The target was a YbjN domain-containing protein from Catalimonadaceae, or possibly a single domain of it. The site lay mainly on its strands, which presented hydrophobic residues beside small polar ones, with loops at the edges. The binder was a nanobody, numbered here sequentially along its chain. Every structure and binding outcome that follows was computed, and none was measured.

The target sequence: MDLLQFLQNLAEELEGSFSEYDEHTSVIVVPMKDGRFQSVQGKIHSLDDQDTKMITFTSKVCPYYHQMDLVDFMTENKKMIFSKFTVDNTFIKTEASVFLEFVSDHNKNFLKDMIHEVAEMADKWEHKLTGLDVF

The starting nanobody: QVQLQESGGGLVQAGGSLRLSCAASGSIKNIILMGWYRQAPGKLRELVAAIFRDGKTYYADSVKGRFTISRDNAKNTVYLQMNSLKAEDTAVYYCNALAFVDGGNENYWGQGTQVTVSS

Co-folded model of the target and the binder:
């Protein structure tokens, strides 16, 4: 099965949508609570040692700033199953990585749960931190 | 970076129809979803309909079969055709765009357009 077609099918099973954003980046949009949607980036990269390839799924939570207390995020990491909060320069993200060869029908349910957690935890904490219910 | 302009709201009799439009401008290449939300006085904002970049659509149960969302890619404009309007559809309708920028979500909102359904 073609990788892009597999990711598109997986997005449909998450009741979301799939877009190829650029040559190395795909985006899955997942429905969340209260009519919100959260995007998950899937980015392919190679390990230095061989032609071994990985895909990393990320979703942005919020900007990181110097005085931010990260203990709540680290505490939540203990409860998360497939993914973790990470800090990437100027942003807090949720993140999970797998070898690209793991992306197959055999592991489909695991991948669905992983991508859902990446989206759900980013959405939950982004909403919690912004507090916006009104336009 | 994304600006949204709604139009098409107004006063209409119950059972009537309206068509809302939302034109997107600015950094539109990153938009992955556009949709409509509505908020009646004293109530929480709720999703009405959304259309994804790949053409998939979503509808709230309360509007299924009566409302249709569509998109004109050449004009970067999303439409909400509202048929068989009811008094409970009275609300301010907001256009929303979800953009994928620098690895994450950015939401953009229009100013809103009033829809009033009279009995």
């Amino acid at each position: 099965m073609d990788l892009l077609q597999f990711l598109q099918n997986l997005a449909e099973e998450l009741e979301g949508s799939f877009s190829e954003y650029d040559e190395h980046t795909s985006v899955i949009v997942v429905p969340m609570k209260d009519g919100r949607f959260q995007s998950v980036q899937g980015k392919i990269h190679s390990l230095d040692d061989q032609d071994t390839k990985m895909i990393t799924f990320t979703s942005k939570v919020c900007p990181y700033y110097h005085q931010m207390d990260l203990v709540d995020f680290m505490t939540e990491n203990k409860k998360m199953i497939f993914s973790k909060f990470t800090v990437d320069n100027t942003f807090i993200k949720t993140e999970a990585s797998v070898f690209l060869e793991f992306v197959s029908d055999h592991n489909k349910n695991f991948l669905k749960d992983m991508i859902h957690e990446v989206a759900e935890m980013a959405d939950k904490w982004e909403h919690k931190l912004t507090g916006l219910d009104v336009f | 970076q994304v600006q949204l302009q709604e139009s098409g709201g107004g006063l209409v009799q119950a059972g009537g129809s309206l068509r809302l439009s939302c034109a997107a401008s600015g950094s539109i290449k990153n938009i992955i979803l556009m949709g409509w939300y509505r908020q009646a006085p004293g109530k929480l904002r709720e999703l009405v309909a959304a259309i994804f970049r790949d053409g998939k659509t979503y509808y709230a149960d309360s509007v299924k079969g009566r409302f249709t969302i569509s998109r004109d890619n050449a004009k970067n404009t999303v439409y909400l055709q509202m048929n068989s309007l009811k008094a409970e559809d009275t609300a301010v309708y907001y256009c929303n765009a979800l953009a994928f920028v620098d690895g994450g979500n950015e939401n953009y909102w229009g100013q809103g357009t009033q829809v009033t359904v009279s009995s």

Each trial mutated the baseline, meaning the best design up to that point, and was compared with it.

## Trial 1: Position 100

We begin in CDR3, where F to P at position 100 weakened predicted affinity. The phenylalanine had rested against target Y21, T25, V27 and Q41, and with proline no reliable pose emerged. Proline probably lacked the reach and may also have constrained the loop. The baseline stood.

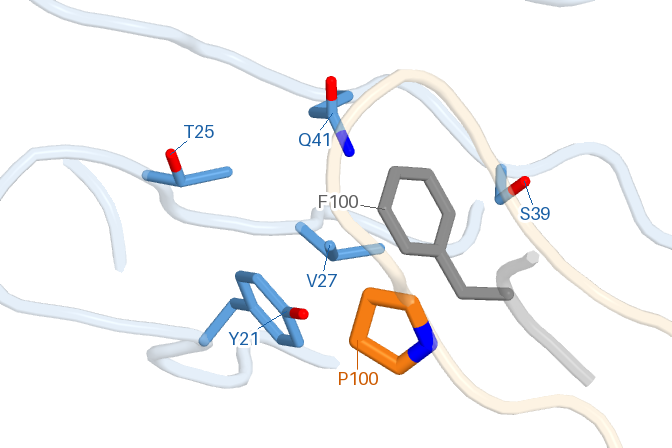
F to P at position 100 beside target Y21, T25, V27 and Q41, with the old side chain gray, the new one orange and target residues blue. In every panel, a dashed line is a polar contact in that particular model; some don't hold up in repeat predictions, and the text doesn't count them.

## Trial 2: Position 52

With F to Y at position 52, in CDR2, predicted binding far outperformed the baseline. Tyrosine kept the contacts with target S17 and F37, added G16 and V29, and hydrogen-bonded to the E15 backbone. Binder D54 also gained a hydrogen bond to target S17. The hydroxyl apparently anchored the ring at the edge of a hydrophobic patch. This became the baseline.

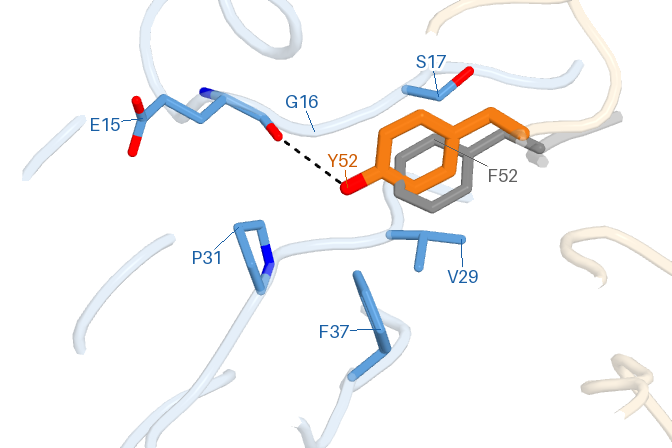
F to Y at position 52, with target E15, G16, S17, V29 and F37.

## Trial 3: Position 105

N to R at position 105, in CDR3, probably made a worse binder, and was dropped. Asparagine had hydrogen-bonded to target F37, Q38 and S39. Arginine kept Q38 and formed a salt bridge with E126, which seemingly did not repay losing the bonds to F37 and S39.

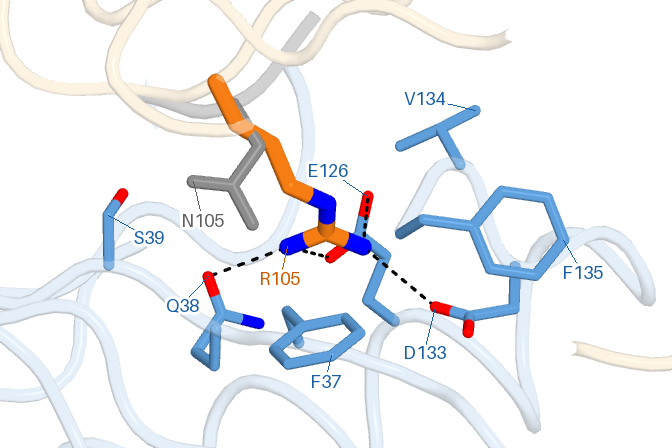
N to R at position 105, with target F37, Q38, S39 and E126.

## Trial 4: Position 54

D to S at position 54, in CDR2, was classed as affinity-neutral by the prediction. Both side chains hydrogen-bonded to target S17, suggesting that the negative charge was dispensable. Aspartate stayed.

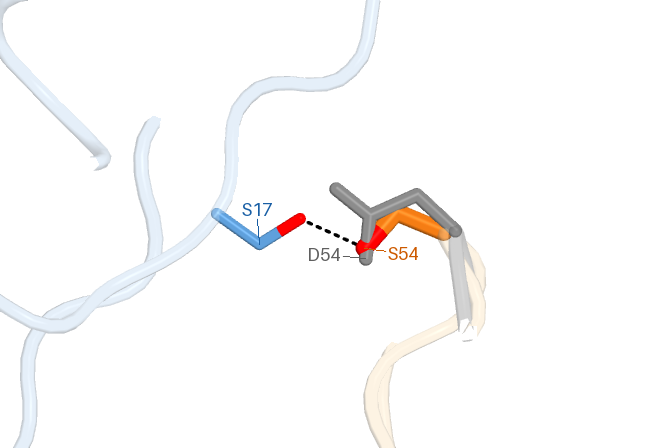
D to S at position 54, with target S17.

## Trial 5: Positions 33 and 105

Next came L to V at position 33, in CDR1, with N to S at position 105, giving a tighter predicted binder. Valine touched target V29 as well as F37, and binder L98 gained contact with that same ring. Serine kept only a hydrogen bond to target S39. Better hydrophobic fit may have outweighed the lost bonds, though neither mutation was tested alone. Both were carried forward.

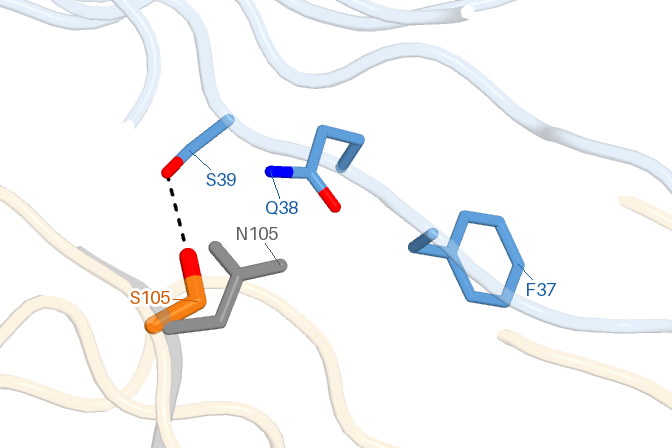
N to S at position 105, with target F37, Q38 and S39.

## Trial 6: Positions 32 and 50

I to M at position 32, in CDR1, with A to V at position 50, in CDR2, lowered predicted affinity. Methionine added target S39 to its V29 contact, and valine still touched target F37. But binder V33 and L47 lost that ring, and binder K56 lost its salt bridge to target E12. The larger side chains may have crowded their neighbours. Neither was kept.

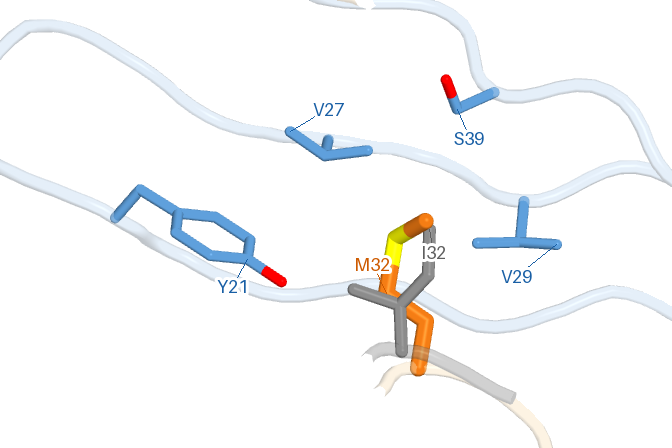
I to M at position 32, with target V27, V29 and S39.

## Trial 7: Position 104

With G to D at position 104, in CDR3, modelled binding fell far below the baseline, which stood. Glycine had only grazed target S39 and K60, and the variant found no convincing pose. Those sparse contacts did not explain the loss, especially as the nearby lysine might have welcomed an acid.

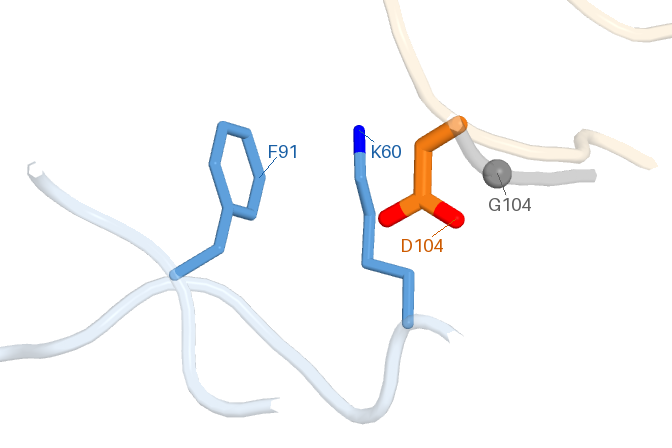
G to D at position 104, laid onto the earlier design's pose, with target K60 and F91.

## Trial 8: Positions 52 and 98

Y to R at position 52, with L to F at position 98 in CDR3, probably made a much worse binder, and was discarded. Both original residues had leaned on target F37, and now no dependable pose appeared. Losing the tyrosine ring or adding bulk at 98 could have been responsible.

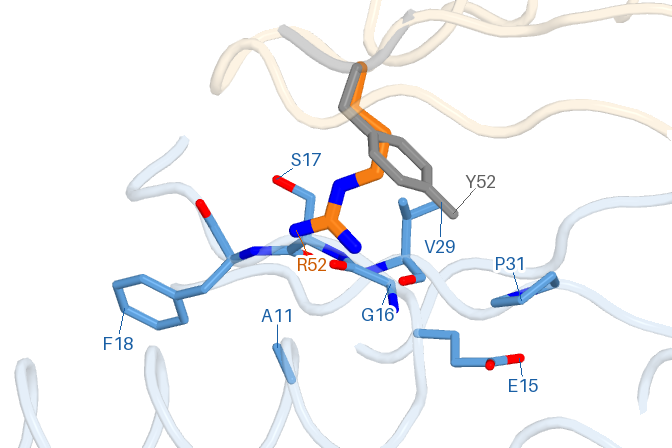
Y to R at position 52, laid onto the earlier design's pose, with target E15, G16, S17 and V29.

## Trial 9: Positions 54 and 103

D to I at position 54, with G to W at position 103 in CDR3, was predicted to be strongly affinity-reducing. Isoleucine touched target S17 but could not hydrogen-bond to it. Where glycine had made little contact, tryptophan lay against target K60 and F91, while binder D102 lost its backbone hydrogen bond to K60. Either lost bond may have mattered. The baseline stood.

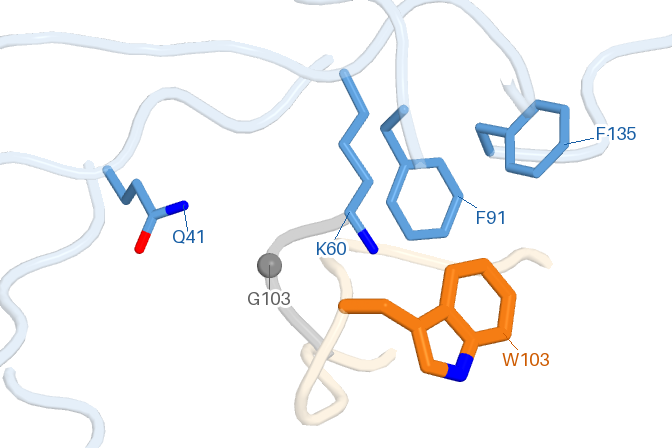
G to W at position 103, with target Q41, K60 and F91.

## Trial 10: Positions 32 and 98

Here we had I to L at position 32 with L to R at position 98, and the result was a looser predicted binder. Leucine at 32 reached target V27 as well as V29. Arginine still touched target F37 and added backbone hydrogen bonds to F37 and F135 and a salt bridge to D133, but binder V33 lost F37. A charge beside that ring may have cost more than the new bonds returned. The pair was dropped.

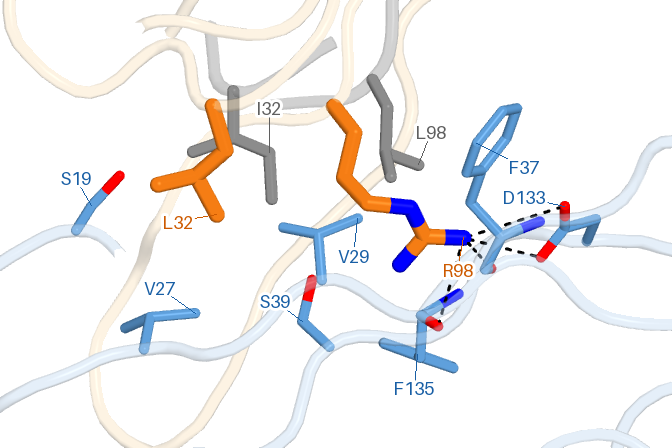
L to R at position 98 and I to L at position 32, with target V27, V29, F37, D133 and F135.

## Trial 11: Positions 32 and 58

I to L at position 32, now with Y to I at position 58 in CDR2, improved predicted affinity. Leucine again spanned target V27 and V29, while position 58 moved from target P31 to F37. Binder K56 traded its salt bridge with target E12 for a hydrogen bond to the G16 backbone. Fuller hydrophobic coverage plausibly helped, and the contrast pointed toward R98 as the previous trial's liability. Both mutations entered the baseline.

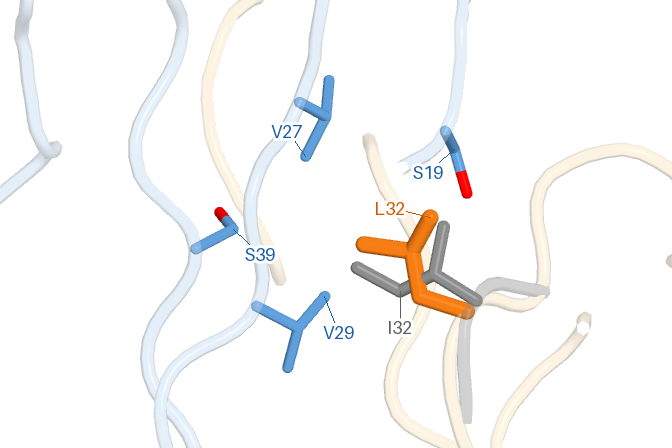
I to L at position 32, with target V27 and V29.

## Trial 12: Position 52

With Y to H at position 52, predicted binding underperformed the baseline. Histidine kept target V29 and F37 and hydrogen-bonded to S17, but lost E15 and G16. The smaller ring apparently could not span the same distance. Tyrosine stayed.

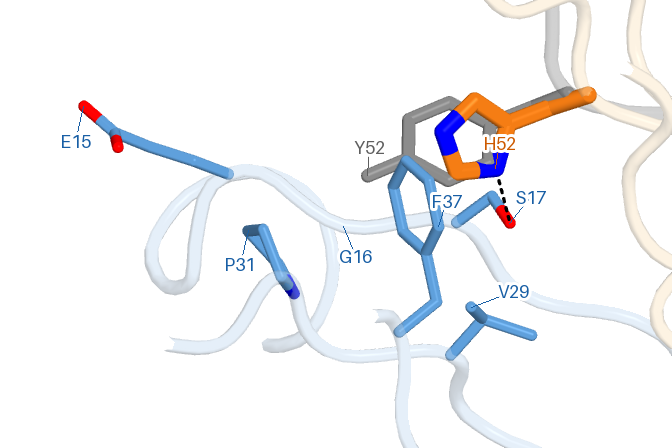
Y to H at position 52, with target E15, G16, S17, V29 and F37.

## Trial 13: Positions 30 and 52

N to D at position 30, in CDR1, with Y to R at position 52, probably made a far worse binder, and was set aside. Aspartate hydrogen-bonded to target Y21, which asparagine had only brushed. Arginine bonded to the target's E15 and G16 backbone but lost S17 and V29. Reaching that loop seemed insufficient without the ring, although the mutations were not separated.

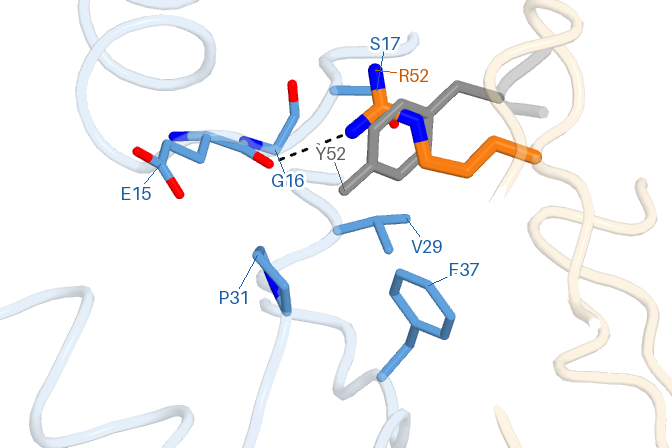
Y to R at position 52, with target E15, G16, S17, V29 and F37.

## Trial 14: Positions 52 and 105

Y to V at position 52, with S to T at position 105, was classed as sharply affinity-reducing in the model. Of tyrosine's contacts, valine retained only target S17. Position 105 exchanged its hydrogen bond to target S39 for a backbone bond to K60, and the pose shifted. Valine was plausibly too short, though threonine may have contributed. Neither was kept.

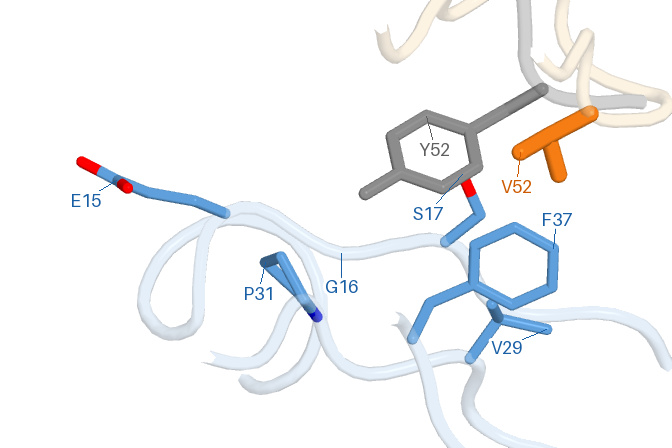
Y to V at position 52, with target E15, S17, V29 and F37.

## Trial 15: Positions 98 and 100

The pairing of L to I at position 98 and F to E at position 100 gave a looser predicted binder, and was dropped. Isoleucine preserved the contact with target F37. Glutamate still touched target Y21 and V27 and added hydrogen bonds to S39 and Q41, but a charged group probably suited that surface less well than a ring.

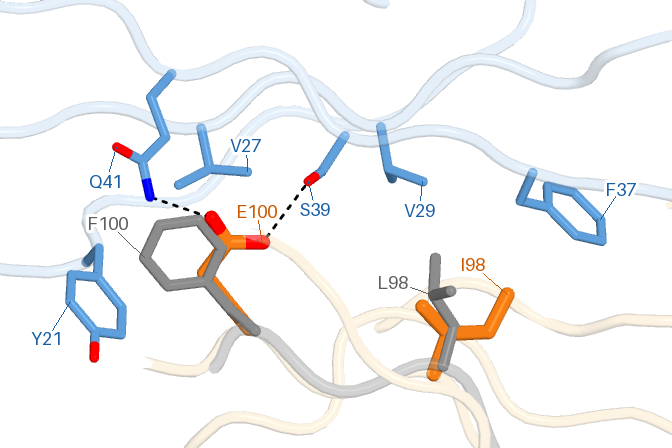
F to E at position 100 and L to I at position 98, with target Y21, V27, F37, S39 and Q41.

## Trial 16: Positions 53 and 104

R to K at position 53, in CDR2, with G to T at position 104, left predicted affinity about the same. Lysine, like arginine, hardly met target S19. Threonine settled against target K60 and F91, so glycine was apparently not essential there. The baseline stood.

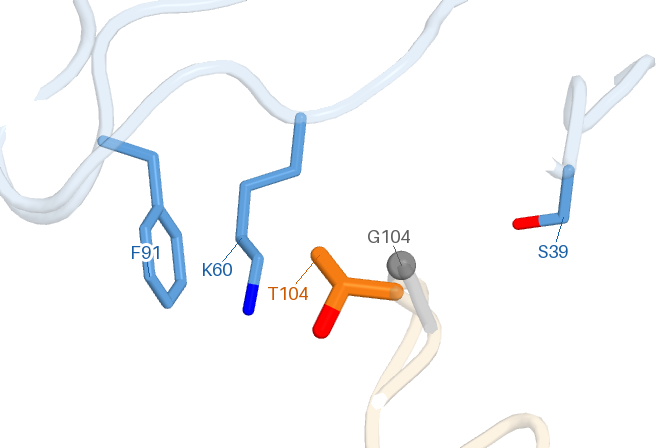
G to T at position 104, with target S39, K60 and F91.

## Trial 17: Positions 53 and 102

With R to Y at position 53 and D to A at position 102, in CDR3, modelled binding paralleled the baseline. Tyrosine made no lasting contact, and alanine only skimmed target F91, much as aspartate had skimmed K60 and F91. Both side chains seemed peripheral, and neither mutation was kept.

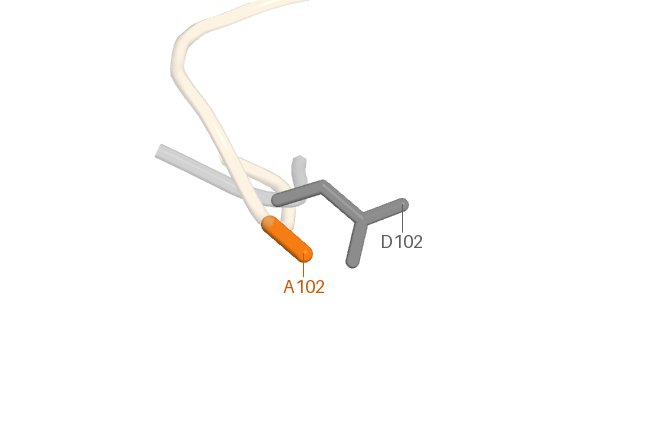
D to A at position 102, with no target residue close enough to be drawn.

## Trial 18: Positions 33 and 100

V to L at position 33, with F to Y at position 100, was probably neutral for binding. Leucine kept target F37 but lost V29, and binder L98 lost F37. Tyrosine preserved the ring contacts with target Y21 and V27 and hydrogen-bonded to Q41. Small gains and losses may have cancelled, and the baseline stood.

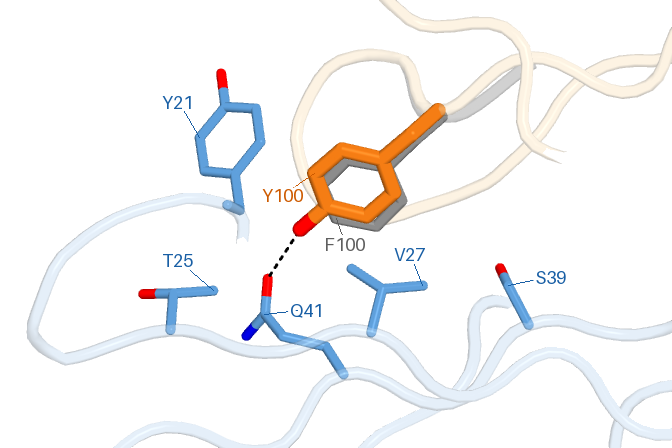
F to Y at position 100, with target Y21, V27 and Q41.

## The resulting design

The best design came from trial 11 and carried L32, V33, Y52, I58 and S105. It was predicted to bind far better than the starting nanobody, with a confidently modelled interface.

Its sequence: QVQLQESGGGLVQAGGSLRLSCAASGSIKNILVMGWYRQAPGKLRELVAAIYRDGKTIYADSVKGRFTISRDNAKNTVYLQMNSLKAEDTAVYYCNALAFVDGGSENYWGQGTQVTVSS

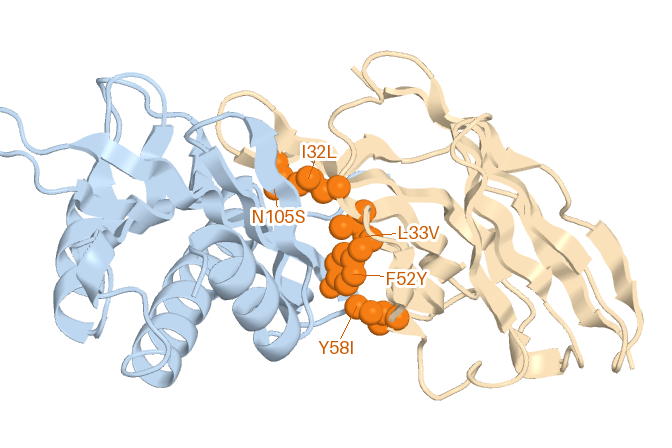
The whole final complex, with the target pale blue, the binder pale orange and the side chains that differ from the start as orange spheres.

So what did this target want? The predictions favored a close hydrophobic fit around target F37, supplied by binder V33, L47, A50, Y52, I58 and L98, with binder L32 covering target V27 and V29. The clearest preference was tyrosine at 52, whose ring covered the patch while its hydroxyl could reach the target's E15 backbone. They also favored an aromatic residue at 100, against target Y21 and V27, and small hydrogen-bonding side chains at 54 and 105, facing target S17 and S39. Positions 53 and 102 appeared permissive.

The predictions went against replacing Y52, proline at 100, aspartate at 104 and arginine at 105. Less certainly, because these came in pairs, they disfavored charges at 98 and 100, tryptophan at 103 and extra bulk around target F37. New salt bridges and hydrogen bonds did not reliably help, whereas every predicted improvement extended the packing over target V27, V29 or F37.